Designing a nanobody against a bacterial ankyrin repeat domain-containing protein

The target is a bacterial ankyrin repeat domain-containing protein, or possibly one domain of it: MADDRDGTPPGGLNPNALTPADAARLLSKAGGKTVLADLIEADLADGAPTNADGTINLVHYAAWLVQGMARGD

The starting binder is a nanobody: EVQLVESGGGLVKPGGSLRLSCAASGFPFSLSNLAWFRQAPGKEREFVSKISRGGNTYYADSVKGRFTISRDNAKNSLYLQMNSLRAEDTAVYYCARIVYGIFGYDIIWGQGTLVTVSS

In silico complex, binder last:
């Protein structure tokens, strides 16, 4: 078995390091609701987690969204 | 029932100013994330500005330095001060409540108020 890949998806999208535009597209498909890149960027400005290079880890961002849900929305 | 009612729209000349208001009811306003969007004729609705429950603000590049979002939790009201208006700012402006979900947001929209910037 070949095991020289670390799980990086083919086609250039890396869910550990997404641009806001790519994160918006993936979340829109996953949830069936439009997610806007501008709103993701607003969340980053409000303290949502980013990688050091400014990209977004999808799992960390989704966890941040869930925390916002739980706070009485 | 959740309600968001915008007011303050009108006709203004380029370079002018307007202040939009949004009266909110039916939800815990002080705990909510709020935004303004706009929709020009024949275009999709676009983001203008957001203010978080903690007061942090964010602006689309096209309005930075000209528009100021603010909130008054005692009056359950959201505001948008629009300065140095341009023809391209002509749109119906919508107040919005942003509700976090597992995979993104639900957006609850107001009725809209028309802003026309014209000579």
């Amino acid at each position: 078995m070949a095991d020289d890949r670390d799980g990086t998806p083919p086609g250039g999208l890396n869910p550990n390091a997404l641009t806001p535009a790519d994160a918006a597209r993936l979340l829109s498909k996953a949830g069936g609701k439009t997610v806007l890149a501008d709103l993701i960027e607003a969340d980053l400005a409000d303290g949502a987690p980013t990688n050091a290079d400014g990209t977004i880890n999808l799992v960390h961002y989704a966890a941040w969204l869930v925390q916002g849900m739980a706070r009485g929305d | 029932e959740v309600q968001l009612v915008e007011s303050g729209g009108g006709l203004v000349k380029p370079g002018g100013s307007l202040r939009l208001s949004c009266a909110a009811s039916g939800f815990p306003f002080s705990l909510s994330n709020l935004a303004w969007f706009r929709q020009a004729p024949g275009k999709e609705r676009e983001f203008v500005s957001k203010i978080s429950r903690g007061g942090n603000t964010y602006y689309a590049d096209s309005v930075k330095g000209r528009f100021t979002i603010s909130r008054d939790n005692a009056k359950n009201s959201l505001y948008l001060q629009m300065n140095s208006l341009r023809a391209e700012d002509t749109a119906v402006y919508y107040c919005a409540r942003i509700v976090y979900g597992i995979f993104g947001y639900d957006i609850i929209w107001g009725q809209g108020t028309l802003v026309t910037v014209s000579s």

The site is mostly helical. It includes an acidic stretch from target Asp38 to Asp46, which also holds the hydrophobic Leu39, the residues around Ala30 and Lys33, and a helix bearing Trp64 and Leu65 that leads to the terminal Asp73. The nanobody meets it with framework residues and two binding loops, CDR2 and CDR3. Numbering runs sequentially along each chain and follows no antibody scheme.

All structures and outcomes here are computed predictions, with no binding measured. Each candidate makes one replacement in the baseline, the best design so far.

1. What does V99A do, given that binder Val99 in CDR3 rests against target Asp73? Result: predicted binding is essentially unchanged, and the baseline stays. Ala99 has no lasting contact with the target, and binder Asp106 stops packing against target Lys33, so these contacts seem to contribute little.

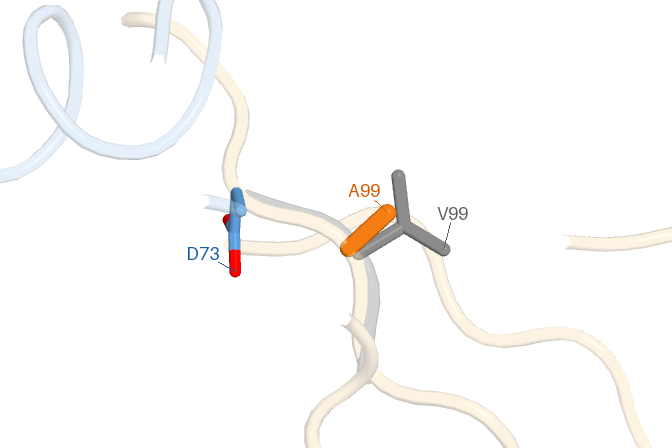
V99A beside target Asp73, with the old side chain gray, the new one orange and the target blue. Throughout, dashed lines are the polar contacts of just the one model drawn; the discussion ignores those that don't recur across predictions.

2. Binder Lys50 in CDR2 touches target Ala42 and forms a salt bridge, a pairing of opposite charges, with Asp43. How does K50R fare? Result: no appreciable change in affinity is expected, and lysine stays. Arginine keeps these contacts and adds a hydrogen bond to the Ala42 backbone, while binder Phe37 loses touch with target Leu39. Either positive side chain appears to serve.

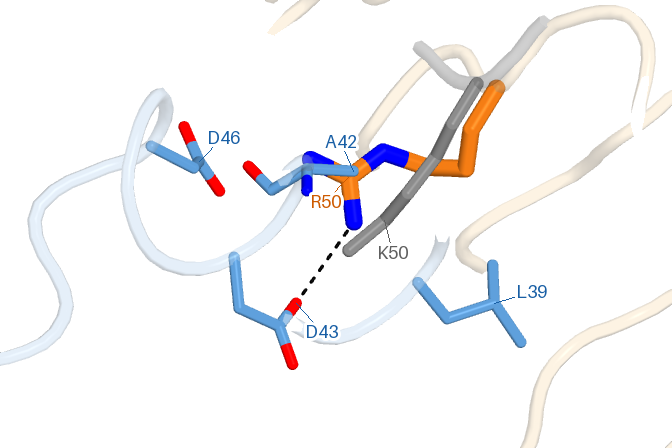
K50R with target Leu39, Ala42, Asp43 and Asp46.

3. Binder Ile98 in CDR3 lies against target Leu39. What follows from I98R? Result: a large predicted loss. The candidate cannot be placed reliably on the target, so its contacts are unknown. A long, charged side chain is plausibly a poor partner for leucine.

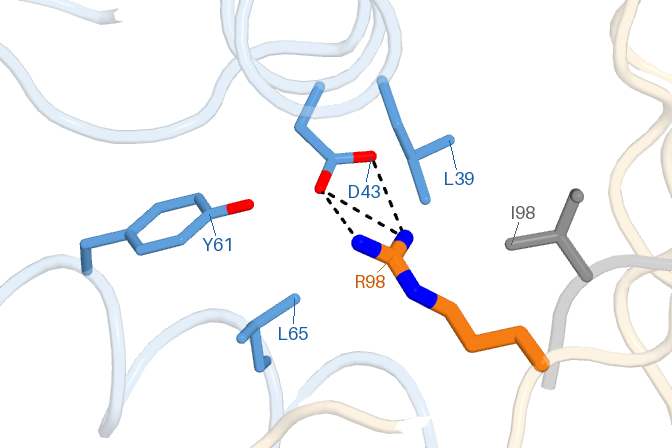
I98R with target Leu39, Asp43, Tyr61 and Leu65.

4. What happens when Y58W enlarges binder Tyr58, a CDR2 ring lying across target Glu41, Ala42 and Ala45? Result: predicted binding is reduced. No trustworthy arrangement of the complex emerges, so it is only a guess that tryptophan is too bulky for this helix surface.

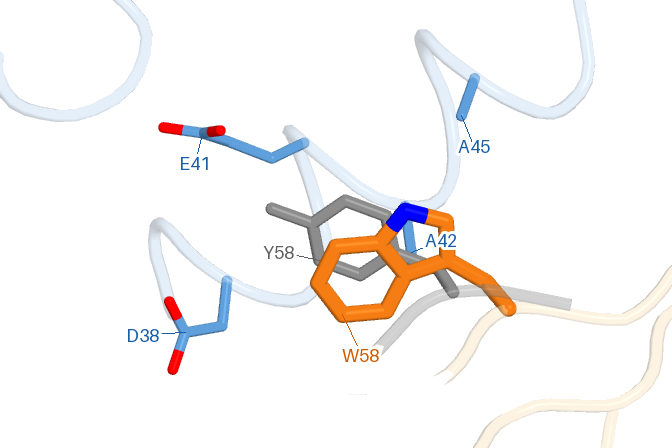
Y58W with target Asp38, Glu41, Ala42 and Ala45.

5. Binder Tyr100 in CDR3 hydrogen-bonds to target Asp43 and leans on Trp64, Leu65 and Gly68. What does Y100K bring? Result: a large predicted gain, and this candidate becomes the baseline. Lys100 gives up the Asp43 bond but keeps the packing, and it engages target Asp73 through a salt bridge and a hydrogen bond between backbones. Securing the target's acidic end probably outweighs the nearby positive charge of target Arg71 and the packing lost by binder Phe37 and Asp106.

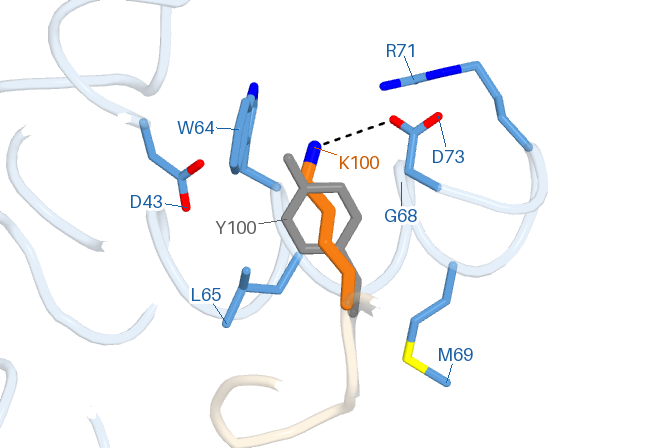
Y100K with target Asp43, Trp64, Leu65, Gly68, Arg71 and Asp73.

6. How does the design respond to I102P, where binder Ile102 in CDR3 contacts target Met69? Result: predicted binding is about the same, and isoleucine stays. Proline also reaches Met69, suggesting that this spot accepts either nonpolar shape.

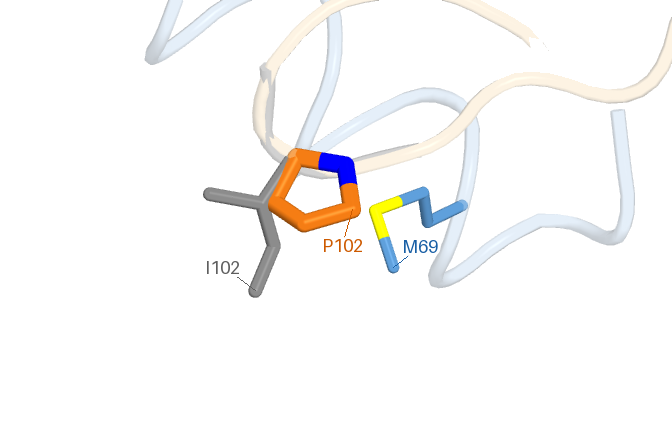
I102P beside target Met69.

7. In the current baseline, binder Arg53 in CDR2 packs and forms a salt bridge with target Asp73. It also hydrogen-bonds to the backbone of target Arg71, close to that residue's like charge. What is the effect of R53W? Result: the replacement is predicted to impair binding. Tryptophan offers just a hydrogen bond to Asp73, and binder Ile98 parts from target Leu39. Losing the salt bridge and backbone bond may cost more than easing the repulsion saves.

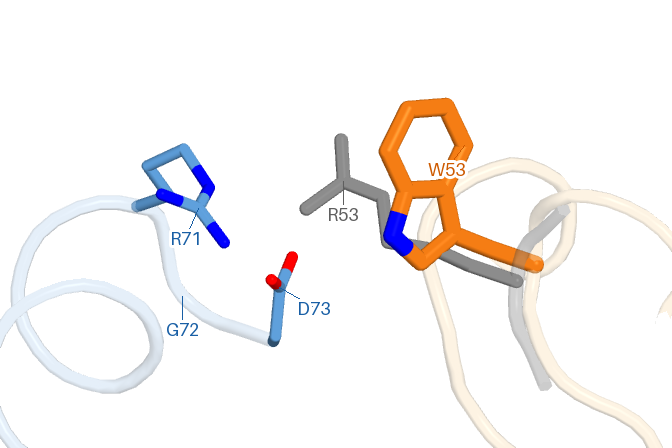
R53W with target Arg71, Gly72 and Asp73.

8. Binder Phe103 in CDR3 covers target Ala30 and Gly31. What comes of F103K? Result: predicted binding is greatly reduced. Lysine touches Gly31 but loses Ala30. These small residues probably leave a shallow nonpolar patch that suits a flat ring better than a flexible, charged chain.

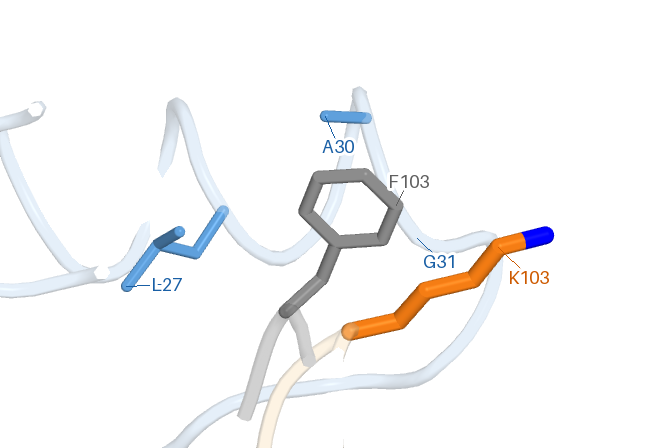
F103K with target Leu27, Ala30 and Gly31.

9. What if K50F puts a ring in place of binder Lys50, which touches target Ala42 and pairs with Asp43? Result: this is expected to reduce affinity. Phenylalanine retains Ala42 but cannot form the salt bridge, and new packing of binder Ser52 and Asn56 against target Asp46 does not compensate. Together with K50R, this points to positive charge as the useful feature.

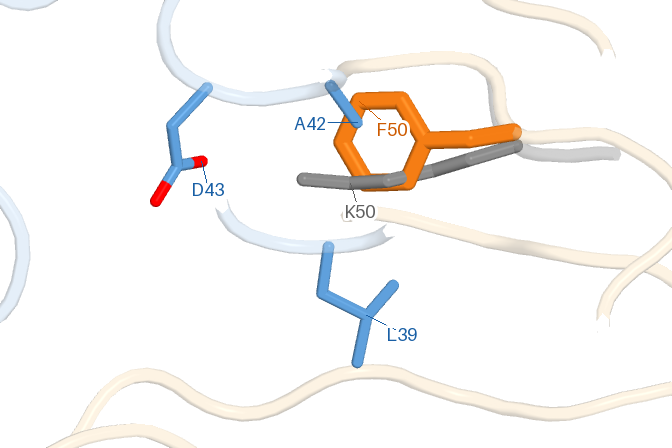
K50F with target Leu39, Ala42 and Asp43.

10. Binder Tyr58 sits against target Glu41 and Ala42 in this baseline. How does Y58R compare? Result: it is predicted to impair binding severely. Arginine keeps those contacts and adds a salt bridge to Glu41, so the contacts do not explain the outcome. Perhaps a ring fits here in a way that a charge pair cannot replace.

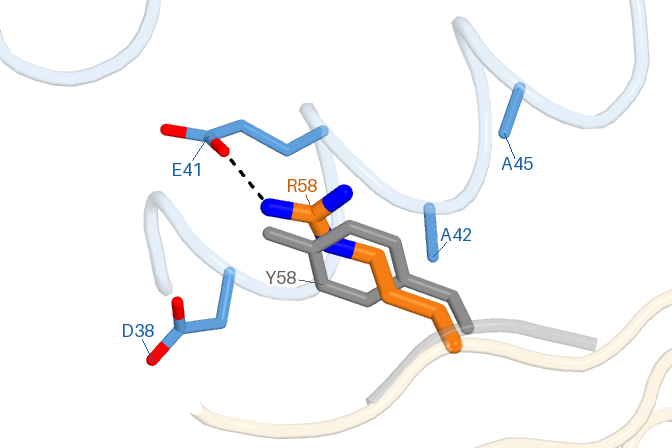
Y58R with target Asp38, Glu41, Ala42 and Ala45.

11. Binder Ile107 in CDR3 only grazes target Leu39. What does I107L change? Result: predicted binding falls sharply. Leu107 and binder Phe37 now pack against Leu39, but binder Ile98 loses that contact, and binder Tyr105 loses both target Val35 and its hydrogen bond to the Leu39 backbone. Moving a side-chain branch seems to unsettle the neighbors.

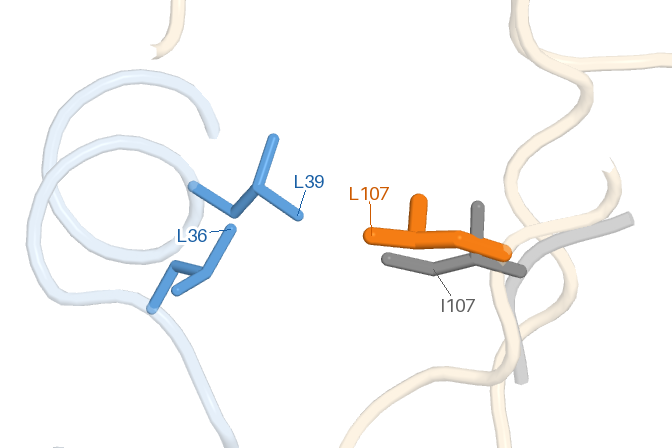
I107L with target Leu36 and Leu39.

12. What does R53Y do at binder Arg53, the partner of target Asp73 and the Arg71 backbone? Result: it is expected to reduce affinity greatly. Tyrosine rests on Asp73 without the salt bridge or backbone bond, although binder Asn56 and Tyr58 gain contacts elsewhere. As with tryptophan, a neutral ring appears unable to do arginine's job.

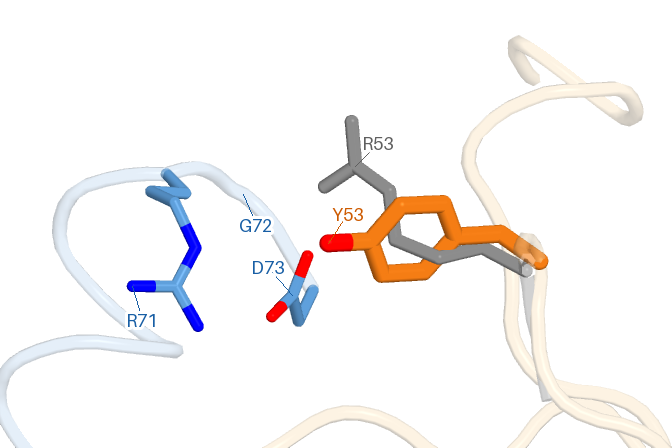
R53Y with target Arg71, Gly72 and Asp73.

13. Binder Ser52 in CDR2 hydrogen-bonds to target Asp46. How does S52R turn out? Result: the predicted loss is large, and the modelled complex is too uncertain to read contacts from. Although its charge complements aspartate, arginine may not fit where the small serine sits.

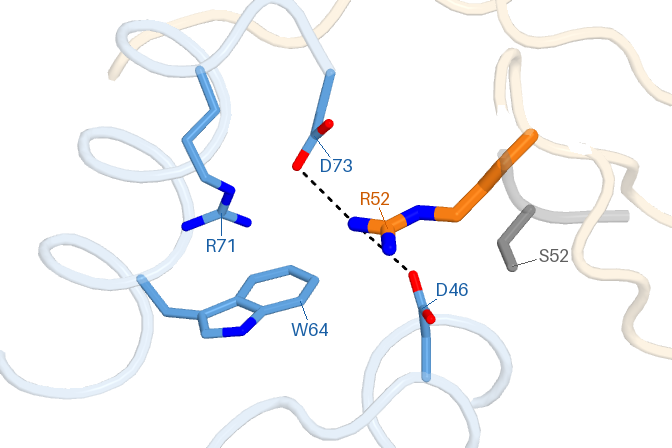
S52R with target Asp46, Trp64, Arg71 and Asp73.

14. Binder Tyr105 in CDR3 nestles among target Val35, Leu39, Asp43 and Leu65, with hydrogen bonds to Asp43, Tyr61 and the Leu39 backbone. What follows from Y105H? Result: predicted binding is improved, and the replacement joins Y100K in the baseline. Histidine keeps the Leu39 packing and the Asp43 bond while shedding the rest. Its backbone now hydrogen-bonds to target Lys33, and binder Asn33 in CDR1 gains a hydrogen bond to target Asp73. The smaller ring may let the loops settle better, though the contacts alone do not establish why.

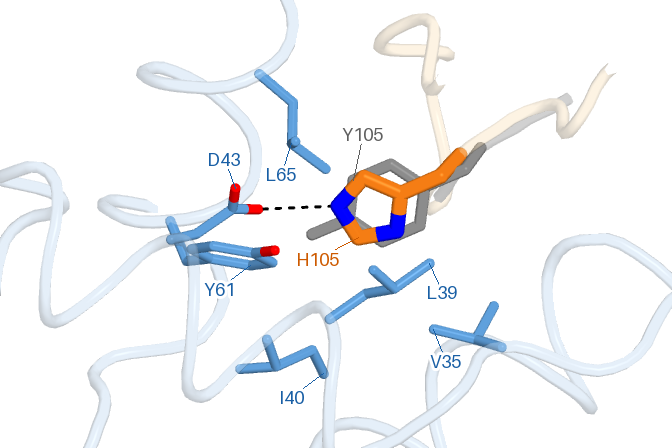
Y105H with target Val35, Leu39, Ile40, Asp43, Tyr61 and Leu65.

15. With binder Tyr58 now spanning target Glu41, Ala42 and Ala45, what is the effect of Y58H? Result: expected affinity holds roughly level, and tyrosine stays. Histidine keeps Glu41 and Ala42 but lets go of Ala45. Set beside tryptophan and arginine, it suggests a preference for a single aromatic ring.

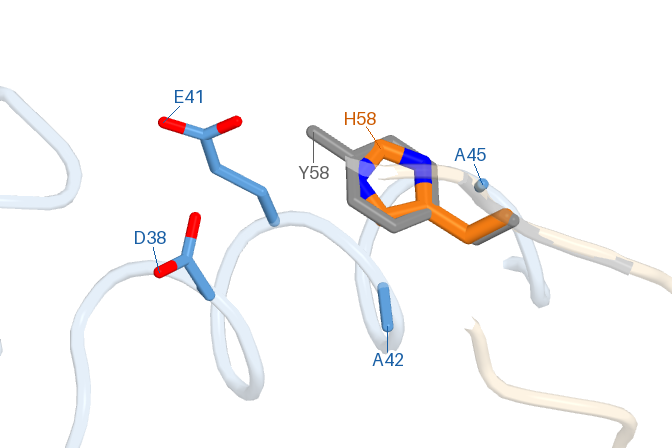
Y58H with target Asp38, Glu41, Ala42 and Ala45.

16. How does I98L fare where binder Ile98 meets target Leu39? Result: a predicted loss. Leucine still reaches Leu39, but binder Asn33 loses its bond to target Asp73, among other shifts. The local contact does not explain the difference, although this candidate and I98R both suggest that isoleucine's particular shape matters.

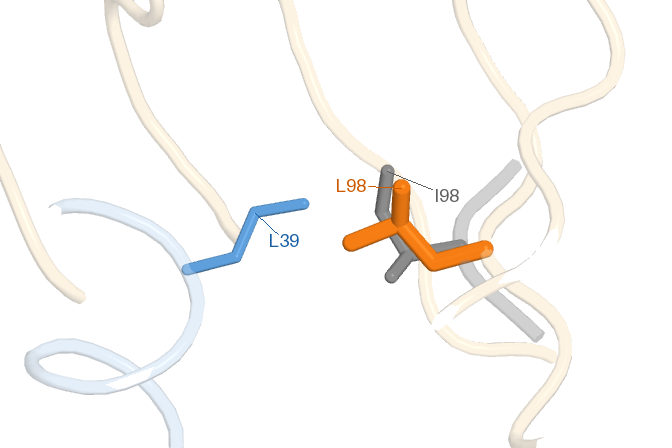
I98L beside target Leu39.

17. Binder Leu31 in CDR1 brushes target Gly72 and Asp73. What does L31K do? Result: predicted binding is effectively unchanged, and the baseline stands. Lysine makes only glancing contact with Asp73 and forms no salt bridge, probably because it sits at the rim of the interface.

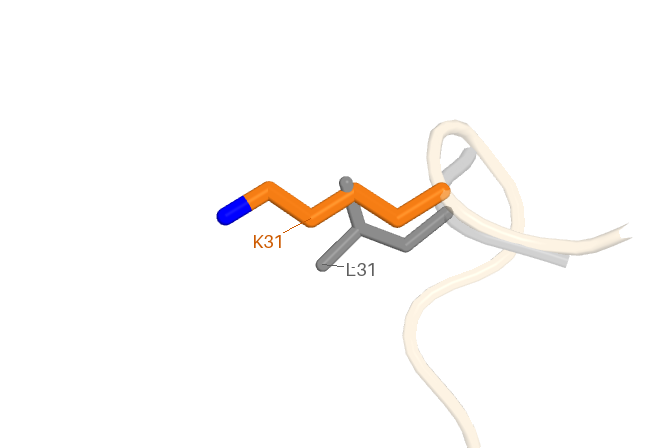
L31K, with no target residue near enough to be drawn.

The best design carries Y100K and Y105H, and its predicted binding is greatly improved over the start: EVQLVESGGGLVKPGGSLRLSCAASGFPFSLSNLAWFRQAPGKEREFVSKISRGGNTYYADSVKGRFTISRDNAKNSLYLQMNSLRAEDTAVYYCARIVKGIFGHDIIWGQGTLVTVSS

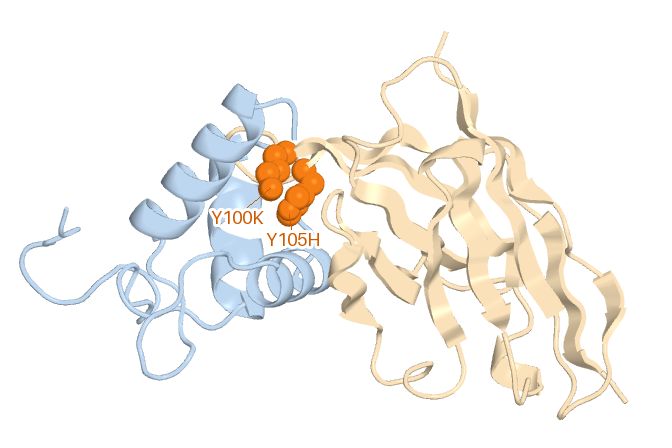
The final complex, with the target pale blue, the binder pale orange, and the Y100K and Y105H side chains as orange spheres.

The final interface is modelled with confidence, and the predictions favor positive side chains placed to pair with the target's aspartates. These are lysine or arginine at binder position 50 for Asp43, and binder Arg53 and Lys100 for Asp73. Lys100 also keeps the packing against the target helix at Trp64 and Leu65. Target Asp46 takes hydrogen bonds from the binder's small, polar Ser52 and Asn56.

Around target Leu39, the predictions favor isoleucine at binder positions 98 and 107 and histidine at 105, alongside the untested framework residues Phe37 and Phe47. They also favor binder Phe103 over the target's Ala30 and Gly31 patch, and tyrosine or histidine at binder position 58. Binder positions 31, 99 and 102 tolerate the replacements tried.

The replacements to avoid, by these predictions, are aromatic rings at binder positions 50 and 53, tryptophan at 58, and even leucine at 98 or 107. An acidic site does not welcome positive charge everywhere: arginine at binder position 52, 58 or 98 and lysine at 103 each bring a large predicted loss.